# Worked Problems in Binder Design: A Minibinder for a Cytidylyltransferase

The target is 2-C-methyl-D-erythritol 4-phosphate cytidylyltransferase from Geovibrionaceae.

Target sequence: MRTHYLYQGAFLSVTAVIPAAGVGKRFGGDVKKQFAEFNGRSVLYYALKCLRDAYEFDEFLIGAGEDDFGTVNETADALGIRYRMIKGGDERWKTVLNCLLEVKSTHVLIHDAVRPFVPAEVTRDTIKTAEESGACICCVPVRETLKRVTPDGIEGTVDRNRYVLSHTPQVFELGRLLAAVMDAAGKKANPTDESMAMEMAGHRVKYVQSTPENIKITYSSDIELVKSLMGKYHGNI

Starting binder sequence: MLEQLKKVDFEGLSEEDAEKLRDALSFMYQSGEISPERLANILRILYEAPSPEFNRGLFSYMKSLAEDNPSLYKYFYGN

Predicted starting complex, target first:
Amino acid sequence: MRTHYLYQGAFLSVTAVIPAAGVGKRFGGDVKKQFAEFNGRSVLYYALKCLRDAYEFDEFLIGAGEDDFGTVNETADALGIRYRMIKGGDERWKTVLNCLLEVKSTHVLIHDAVRPFVPAEVTRDTIKTAEESGACICCVPVRETLKRVTPDGIEGTVDRNRYVLSHTPQVFELGRLLAAVMDAAGKKANPTDESMAMEMAGHRVKYVQSTPENIKITYSSDIELVKSLMGKYHGNI
Amino acid sequence: MLEQLKKVDFEGLSEEDAEKLRDALSFMYQSGEISPERLANILRILYEAPSPEFNRGLFSYMKSLAEDNPSLYKYFYGN
């Protein structure tokens, strides 16, 4: 509570931030991963739909390259969400920072454009926990035996029960996250997710359980898994 | 806009660092290196949700930008 006079009884409001400016690998030709289509809609469409259906956000801020604005506008318009386009940067954290500087809500949710299957309860649990704590991510346990390596080989086996795999959405109080991202940028630390920036700034980050199906689409081999999940999360025609 | 920037209380910064930050932001606005919209959003945060943590983060970020920007360098690395 920075200003003593803004509001009686803290008001929770959340802006959804979707960094979608990546130039990542193409699926089957010249199409960026977030714009690959399944059942006539893009991966980005499904990621936005999952969030829209889970929570009433103040608005969506979608960070994209200017060449992609047309495609993103069509996608967001089809969902009927309240959104603004934000010019992305050449790195994910720069795109996120550009979006954060436009946020007017108390909290922000950050979600990967290539995660089209986040369950609504995971989104809501992450928001609820961040309302209480100021910082929450969703994650899954490590299922494989986890090895530490050097260039020369296996160094050892770590206790995988002390580790999780980070997913999005991630939810934070705006002021803390914005300060943390700016500080990380000032140190040239290049955090890989927003939780890392918060951790570097000395903030405790809580976590809730995600699901294995909340995948980050990375490889063309994910196509078959995407098709099998589509009916469960977004229905069939 | 510049008048609002002059009046900001940068809690958590020394007066010297606060002045560096004001001068750098003023220069960026006048030179067009920061858009009016971007500066307005920074000012909104500074006035509506003041925070020593945000002030220090903003200073750190601006100082980092100045390392590779000759026009800004003097505001942070001069005597």

Every structure and every change in binding reported here is computed by a model; none has been measured.

## 1. Ser64→Gly

The parent is always the best design so far, here the starting binder. Ser64 lies on helix 4, where its side chain hydrogen-bonds to the backbone of the target's Ala185 and it packs against the target's Gly186. A colleague thinks the Ser64→Gly variant binds the target more poorly than the parent. Is that true?

Prediction: No, it is expected to bind more strongly, and it becomes the new parent. Gly64 only grazes the target's Gly186 and Lys188, but the binder's Ser60 now packs on the target's Asp183 and hydrogen-bonds to both its side chain and its backbone. Probably the smaller residue lets this part of the helix settle better.

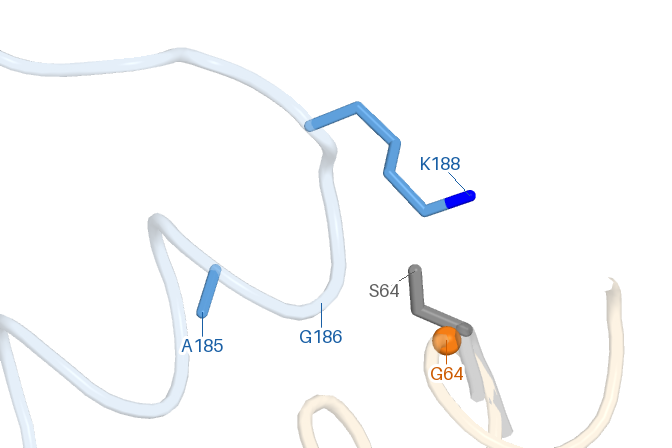
Close-up of Ser64→Gly, with the old side chain in gray, the new one in orange and the target's Ala185, Gly186 and Lys188 in blue. Each close-up shows one of several predicted models, with close polar atoms joined by dashes; the discussion ignores those that don't recur across predictions.

## 2. Asn41→Asp with Gly64→Ala

Asn41, on helix 3, hydrogen-bonds to the target's Glu102. Gly64 lightly touches the target's Gly186 and Lys188. What consequence does making both replacements have for binding?

Prediction: Binding is expected to become much weaker, so the parent stays. Asp41 puts a negative charge near the target's Glu102, also negative, and repulsion is a likely cause. Ala64 packs on Gly186, yet Ser60 loses its packing on Asp183 and its bond to that residue's backbone, and the binder's Arg44 loses its bond to the backbone of Val103. The two replacements cannot be judged separately here.

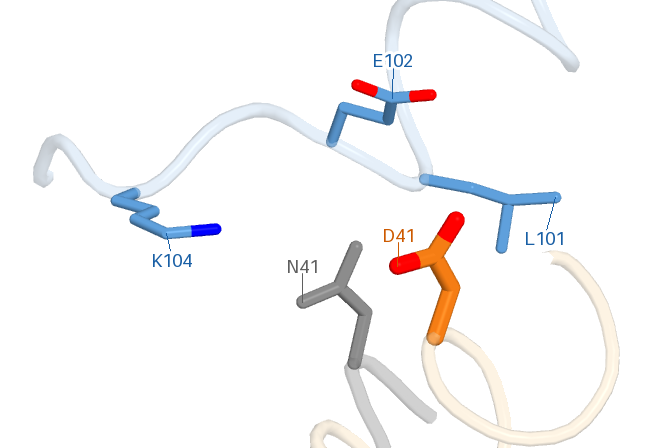
Close-up of Asn41→Asp, with the target's Leu101, Glu102 and Lys104 drawn.

## 3. Ser26→Ala

Ser26 sits on helix 2 and has no lasting contact with the target. Does Ser26→Ala reduce the binder's affinity?

Prediction: No, affinity is expected to stay about the same, and the parent is kept. Ala26 does not reach the target either, which probably explains the small effect of losing a hydroxyl group.

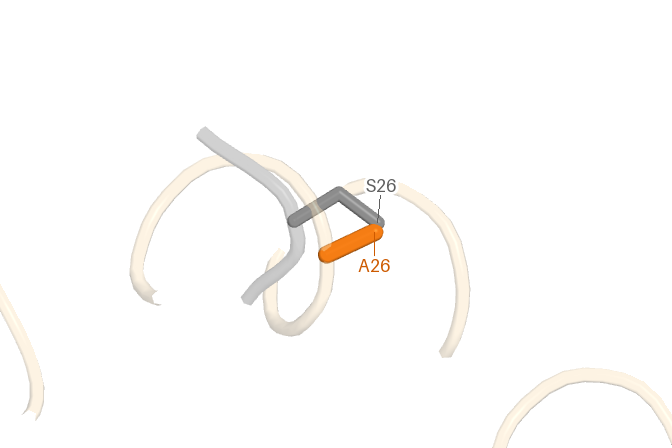
Close-up of Ser26→Ala; no target residue is close enough to be drawn.

## 4. Lys7→Arg

Lys7 is on helix 1, also out of steady contact with the target. Summarise the binding consequence of Lys7→Arg.

Prediction: Binding is expected to be essentially unaltered; the parent stays. Arg7 keeps the positive charge and still misses the target. Some contacts shift elsewhere: the binder's Arg38 gives up a hydrogen bond to the target's Asn98 for a salt bridge with Glu102, while Asn41 loses its bond to Glu102. These changes may roughly cancel.

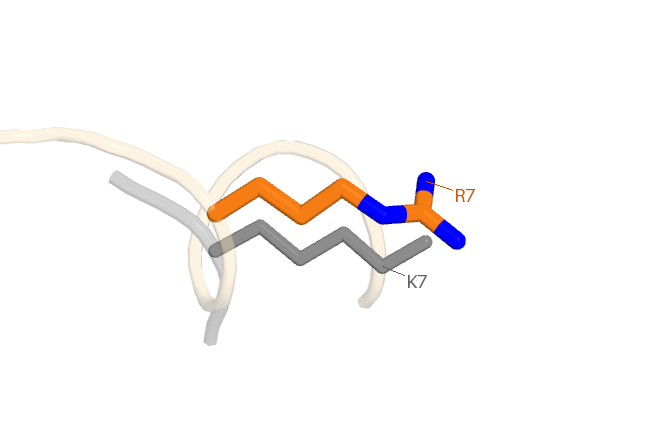
Close-up of Lys7→Arg; no target residue is close enough to be drawn.

## 5. Ala49→Ser

Ala49 occupies a loop and makes no steady target contact. If we make Ala49→Ser, do we lose affinity?

Prediction: No, affinity is expected to hold at about the parent's level, and the parent is unchanged. Ser49 remains out of contact, so its added polarity probably has nothing on the target to act upon.

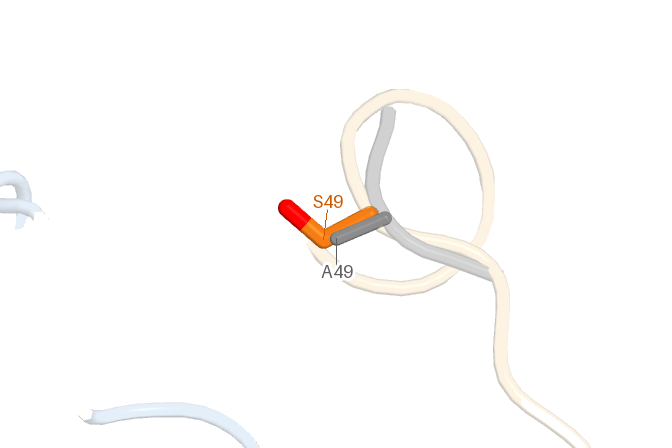
Close-up of Ala49→Ser; no target residue is close enough to be drawn.

## 6. Ile34→Leu with Asn55→Asp

Ile34 is in a loop and Asn55 on helix 4; neither steadily touches the target. Does this pair of replacements render the binder less effective?

Prediction: No, it is expected to be about equally effective, and the parent stays. Neither new side chain gains a steady contact. Leucine closely resembles isoleucine in size and greasiness, but the pair's result does not show what either replacement does alone.

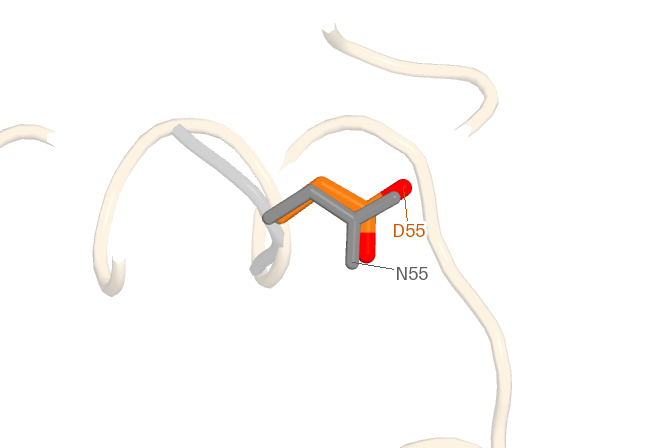
Close-up of Asn55→Asp; no target residue is close enough to be drawn.

## 7. Ile34→Leu with Ser71→Glu

Ile34→Leu returns, now joined by a replacement at Ser71 on helix 5, another position without steady target contact. A colleague expects this variant to bind more poorly than the parent. Is the colleague right?

Prediction: No, stronger binding is expected, and both replacements pass into the new parent. Neither touches the target. Elsewhere, Arg38 forms a salt bridge with the target's Glu102 and the binder's Ile42 packs on Leu101, while Arg38 loses its bond to Asn98 and Asn41 its bond to Glu102. The contacts do not show how the replacements cause this, or which matters.

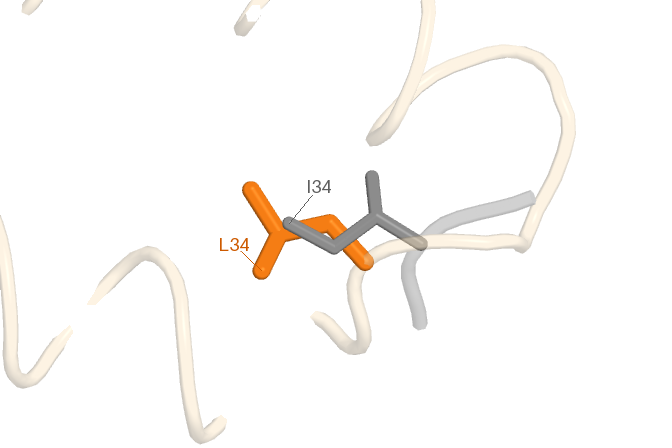
Close-up of Ile34→Leu; no target residue is close enough to be drawn.

## 8. Glu37→Leu with Tyr61→Leu

Glu37, on helix 3, forms salt bridges with the target's Arg84 and Lys104, though it also lies near the like-charged Glu102. Tyr61, on helix 4, packs on the target's Leu97, Met182 and Ala185. What consequence do the two replacements have for binding?

Prediction: Binding is expected to become weaker, so the parent stays. Leu37 has only a slight contact with Glu102, and Leu61 keeps only Met182. Lost charge pairing and a smaller packing surface are both plausible causes, but the pair does not separate them.

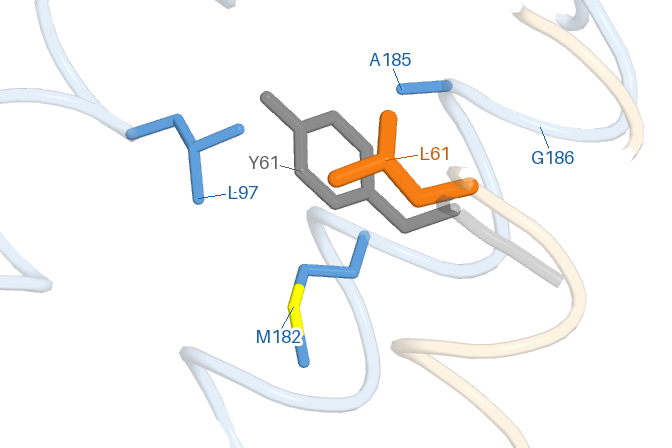
Close-up of Tyr61→Leu, with the target's Leu97, Met182, Ala185 and Gly186 drawn.

## 9. Glu53→His with Gly57→Glu

Both positions are on helix 4. Glu53 packs on the target's Ala179 and hydrogen-bonds to His203; Gly57 lightly touches Ala179, Met182 and Asp183. Does this variant have reduced affinity?

Prediction: Yes, a large reduction is expected, and the parent stays. The model finds no placement it trusts, so new contacts cannot be read. One possible reason is that Glu57 brings bulk and negative charge close to the target's Asp183, but the share due to His53 is unknown.

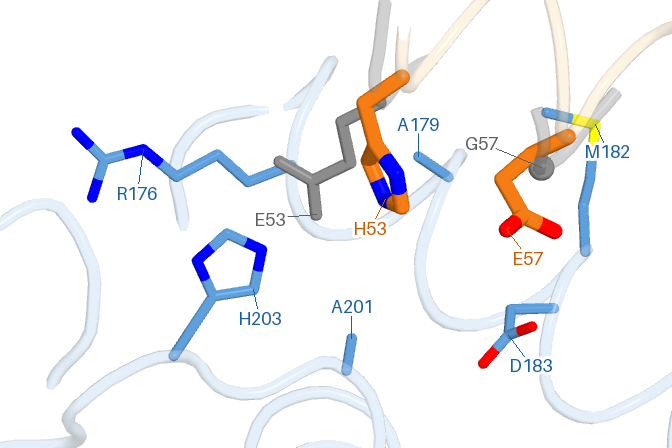
Close-up of Gly57→Glu and Glu53→His, with the target's Arg176, Ala179, Met182, Asp183, Ala201 and His203 drawn.

## 10. Arg38→Lys

Arg38, on helix 3, packs on the target's Asn98, Leu101 and Glu102 and forms a salt bridge with Glu102. Summarise the binding consequence of Arg38→Lys.

Prediction: Reduced binding is expected; the parent stays. Lys38 hydrogen-bonds to Asn98 but loses the salt bridge and the packing. Asn41 gains contacts with Leu101 and Glu102, apparently too little to compensate. Positive charge alone seems insufficient; arginine's larger side chain probably matters too.

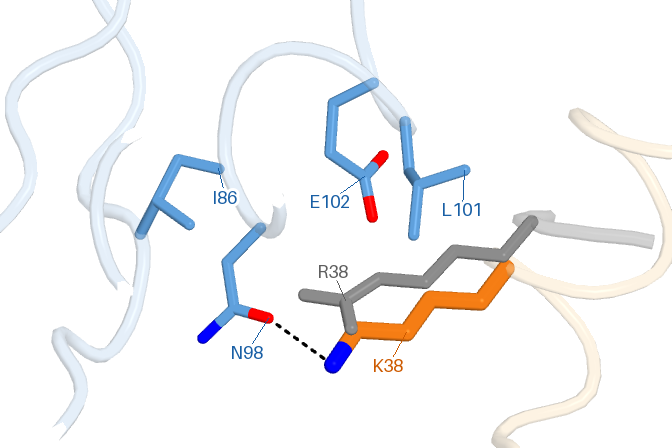
Close-up of Arg38→Lys, with the target's Ile86, Asn98, Leu101 and Glu102 drawn.

## 11. Arg44→Asp

Arg44, also on helix 3, hydrogen-bonds through its side chain to the backbone of the target's Val103 and packs on Lys104. If we make Arg44→Asp, do we lose affinity?

Prediction: Yes, affinity is expected to fall, and the parent stays. Asp44 makes only a faint contact with Lys104, despite their opposite charges. Its shorter side chain probably cannot replace what arginine provides. Glu37's salt bridge with Arg84 and Ile42's packing on Leu101 also disappear.

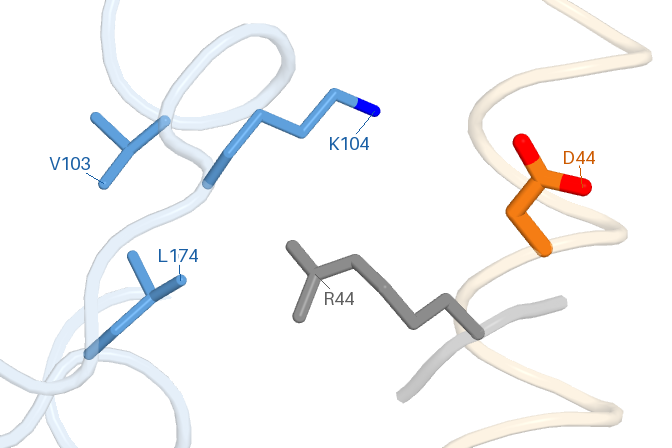
Close-up of Arg44→Asp, with the target's Val103, Lys104 and Leu174 drawn.

## 12. Gly57→Tyr

Gly57 still sits lightly against the target's Ala179, Met182 and Asp183. Does Gly57→Tyr, made alone, render the binder less effective?

Prediction: Yes, much less effective binding is expected, and the parent stays. Again the model offers no trustworthy placement. Tyrosine is far larger than glycine, so crowding is the likely problem.

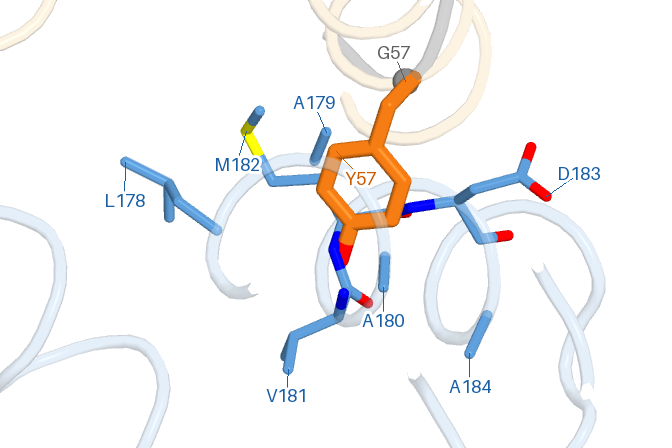
Close-up of Gly57→Tyr, the variant laid onto the earlier design's pose, with the target's Leu178, Ala179, Ala180, Val181, Met182, Asp183 and Ala184 drawn.

## 13. Phe76→Met

Phe76 is on helix 5, without steady target contact. A colleague believes Phe76→Met binds more poorly than the parent. Is this so?

Prediction: No, stronger binding is expected, and Met76 is carried into the new parent. It does not touch the target, and the only listed change is that Glu53 no longer packs on Ala179. The contacts leave the gain unexplained.

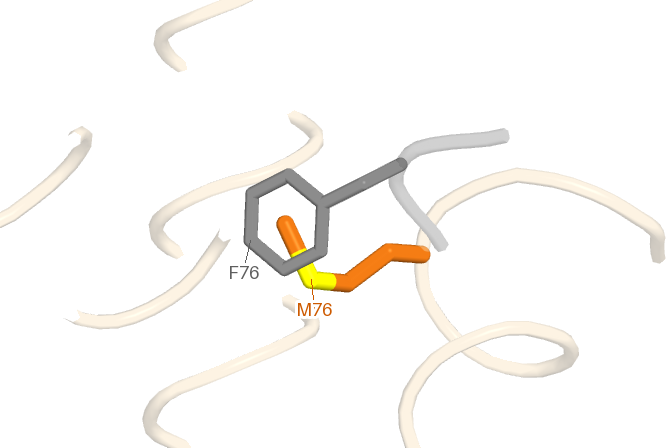
Close-up of Phe76→Met, the old binder laid onto the new pose; no target residue is close enough to be drawn.

## 14. Asn41→Phe

In this parent, Asn41's side chain hydrogen-bonds to the backbone of the target's Leu101 and Val103. What consequence does Asn41→Phe have for binding?

Prediction: Binding is expected to become much weaker; the parent stays. Phe41 packs on Leu101 and Leu178, but its side chain cannot form hydrogen bonds like asparagine's. Nearby, Arg38, Ile42 and Arg44 lose packing on Glu102, Leu101 and Lys104 respectively. Lost polarity and added bulk are the likely causes.

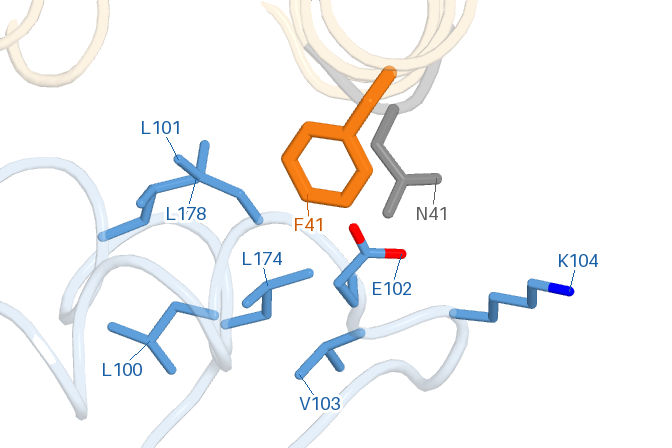
Close-up of Asn41→Phe, with the target's Leu100, Leu101, Glu102, Val103, Lys104, Leu174 and Leu178 drawn.

## 15. Ser60→Asn with Tyr61→Glu

Ser60 packs on the target's Asp183 and hydrogen-bonds to its side chain and backbone. Tyr61 packs on Leu97, Met182 and Ala185. Does this double variant reduce affinity?

Prediction: Yes, a large reduction is expected, and the parent stays. Asn60 keeps only a hydrogen bond to Asp183's side chain, and Glu61 touches only Met182. A charged residue probably suits this largely nonpolar patch poorly, though Asn60 may share the blame.

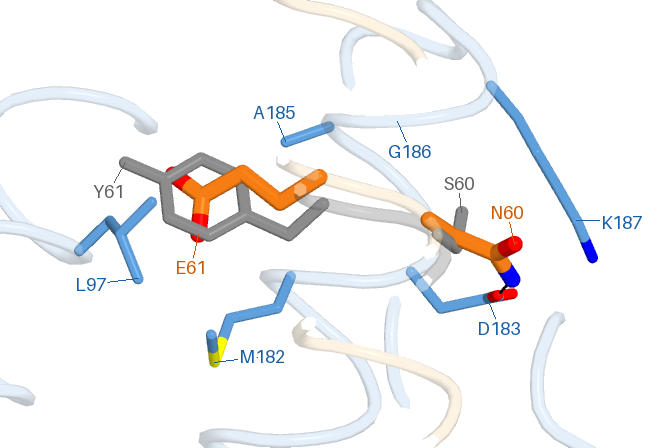
Close-up of Tyr61→Glu and Ser60→Asn, with the target's Leu97, Met182, Asp183, Ala185, Gly186 and Lys187 drawn.

## 16. Glu67→Leu

Glu67, on helix 4, forms a salt bridge with the target's Lys188. Summarise the binding consequence of Glu67→Leu.

Prediction: Binding is expected to be about unaltered, and the parent stays. Leu67 merely brushes Lys188. The binder's Asp68 also pairs with that lysine, which may be why losing one charge costs so little.

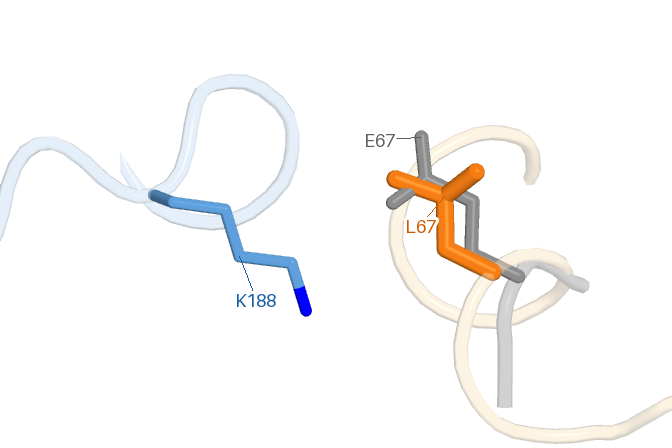
Close-up of Glu67→Leu, with the target's Lys188 drawn.

## 17. Gly64→Gln

Gly64 lightly touches the target's Gly186 and Lys188. If we make Gly64→Gln, do we lose affinity?

Prediction: Yes, affinity is expected to fall, and the parent stays. Gln64 packs on Ala185 and Gly186, but Ser60 loses all its contacts with Asp183. The larger side chain probably disturbs the close fit here.

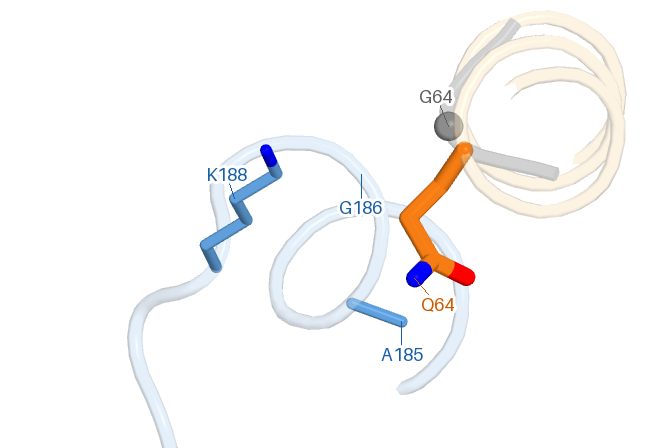
Close-up of Gly64→Gln, with the target's Ala185, Gly186 and Lys188 drawn.

## The best design

The overall best is the parent from problem 13, carrying Ser64→Gly, Ile34→Leu, Ser71→Glu and Phe76→Met. It is predicted to bind far better than the starting binder.

Final binder sequence: MLEQLKKVDFEGLSEEDAEKLRDALSFMYQSGELSPERLANILRILYEAPSPEFNRGLFSYMKGLAEDNPELYKYMYGN

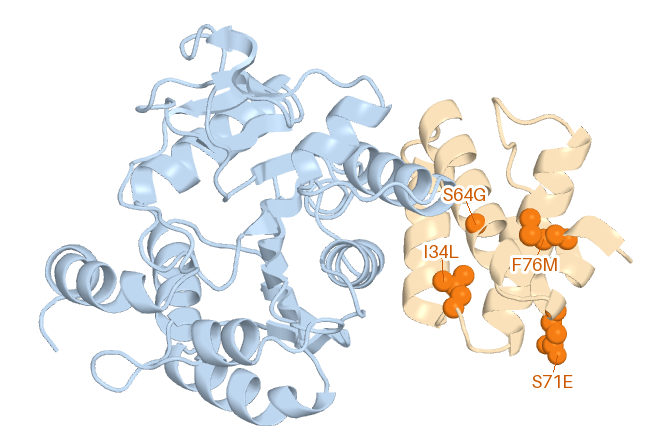
The whole final complex, with the target in pale blue, the binder in pale orange and the side chains that differ from the start as orange spheres.

## What this target wants from a binder

The predictions favor two binder helices carrying the interface. On helix 3, keep arginine at 38, to pair with the target's Glu102, and at 44, to reach Val103 and Lys104. Keep asparagine at 41: phenylalanine there is predicted to be very costly, and aspartate fares badly too, though only in a pair.

On helix 4, Phe54, Leu58 and Tyr61 cover a greasy patch around the target's Met182. The first two were never varied; at 61, leucine and glutamate both appear in weaker variants, each alongside a second replacement. Ser60 suits Asp183, with the same caution about its paired test. Keep glycine at 57, where tyrosine alone is predicted to be ruinous, and at 64, where a larger side chain goes with lost Ser60 contacts. Glu67 seems dispensable.

Avoid bulk where the helix runs close to the target, and negative charge near Glu102. Finally, positions away from the interface can still matter: Phe76→Met is predicted to help, as is Ile34→Leu with Ser71→Glu, for reasons the contacts do not reveal.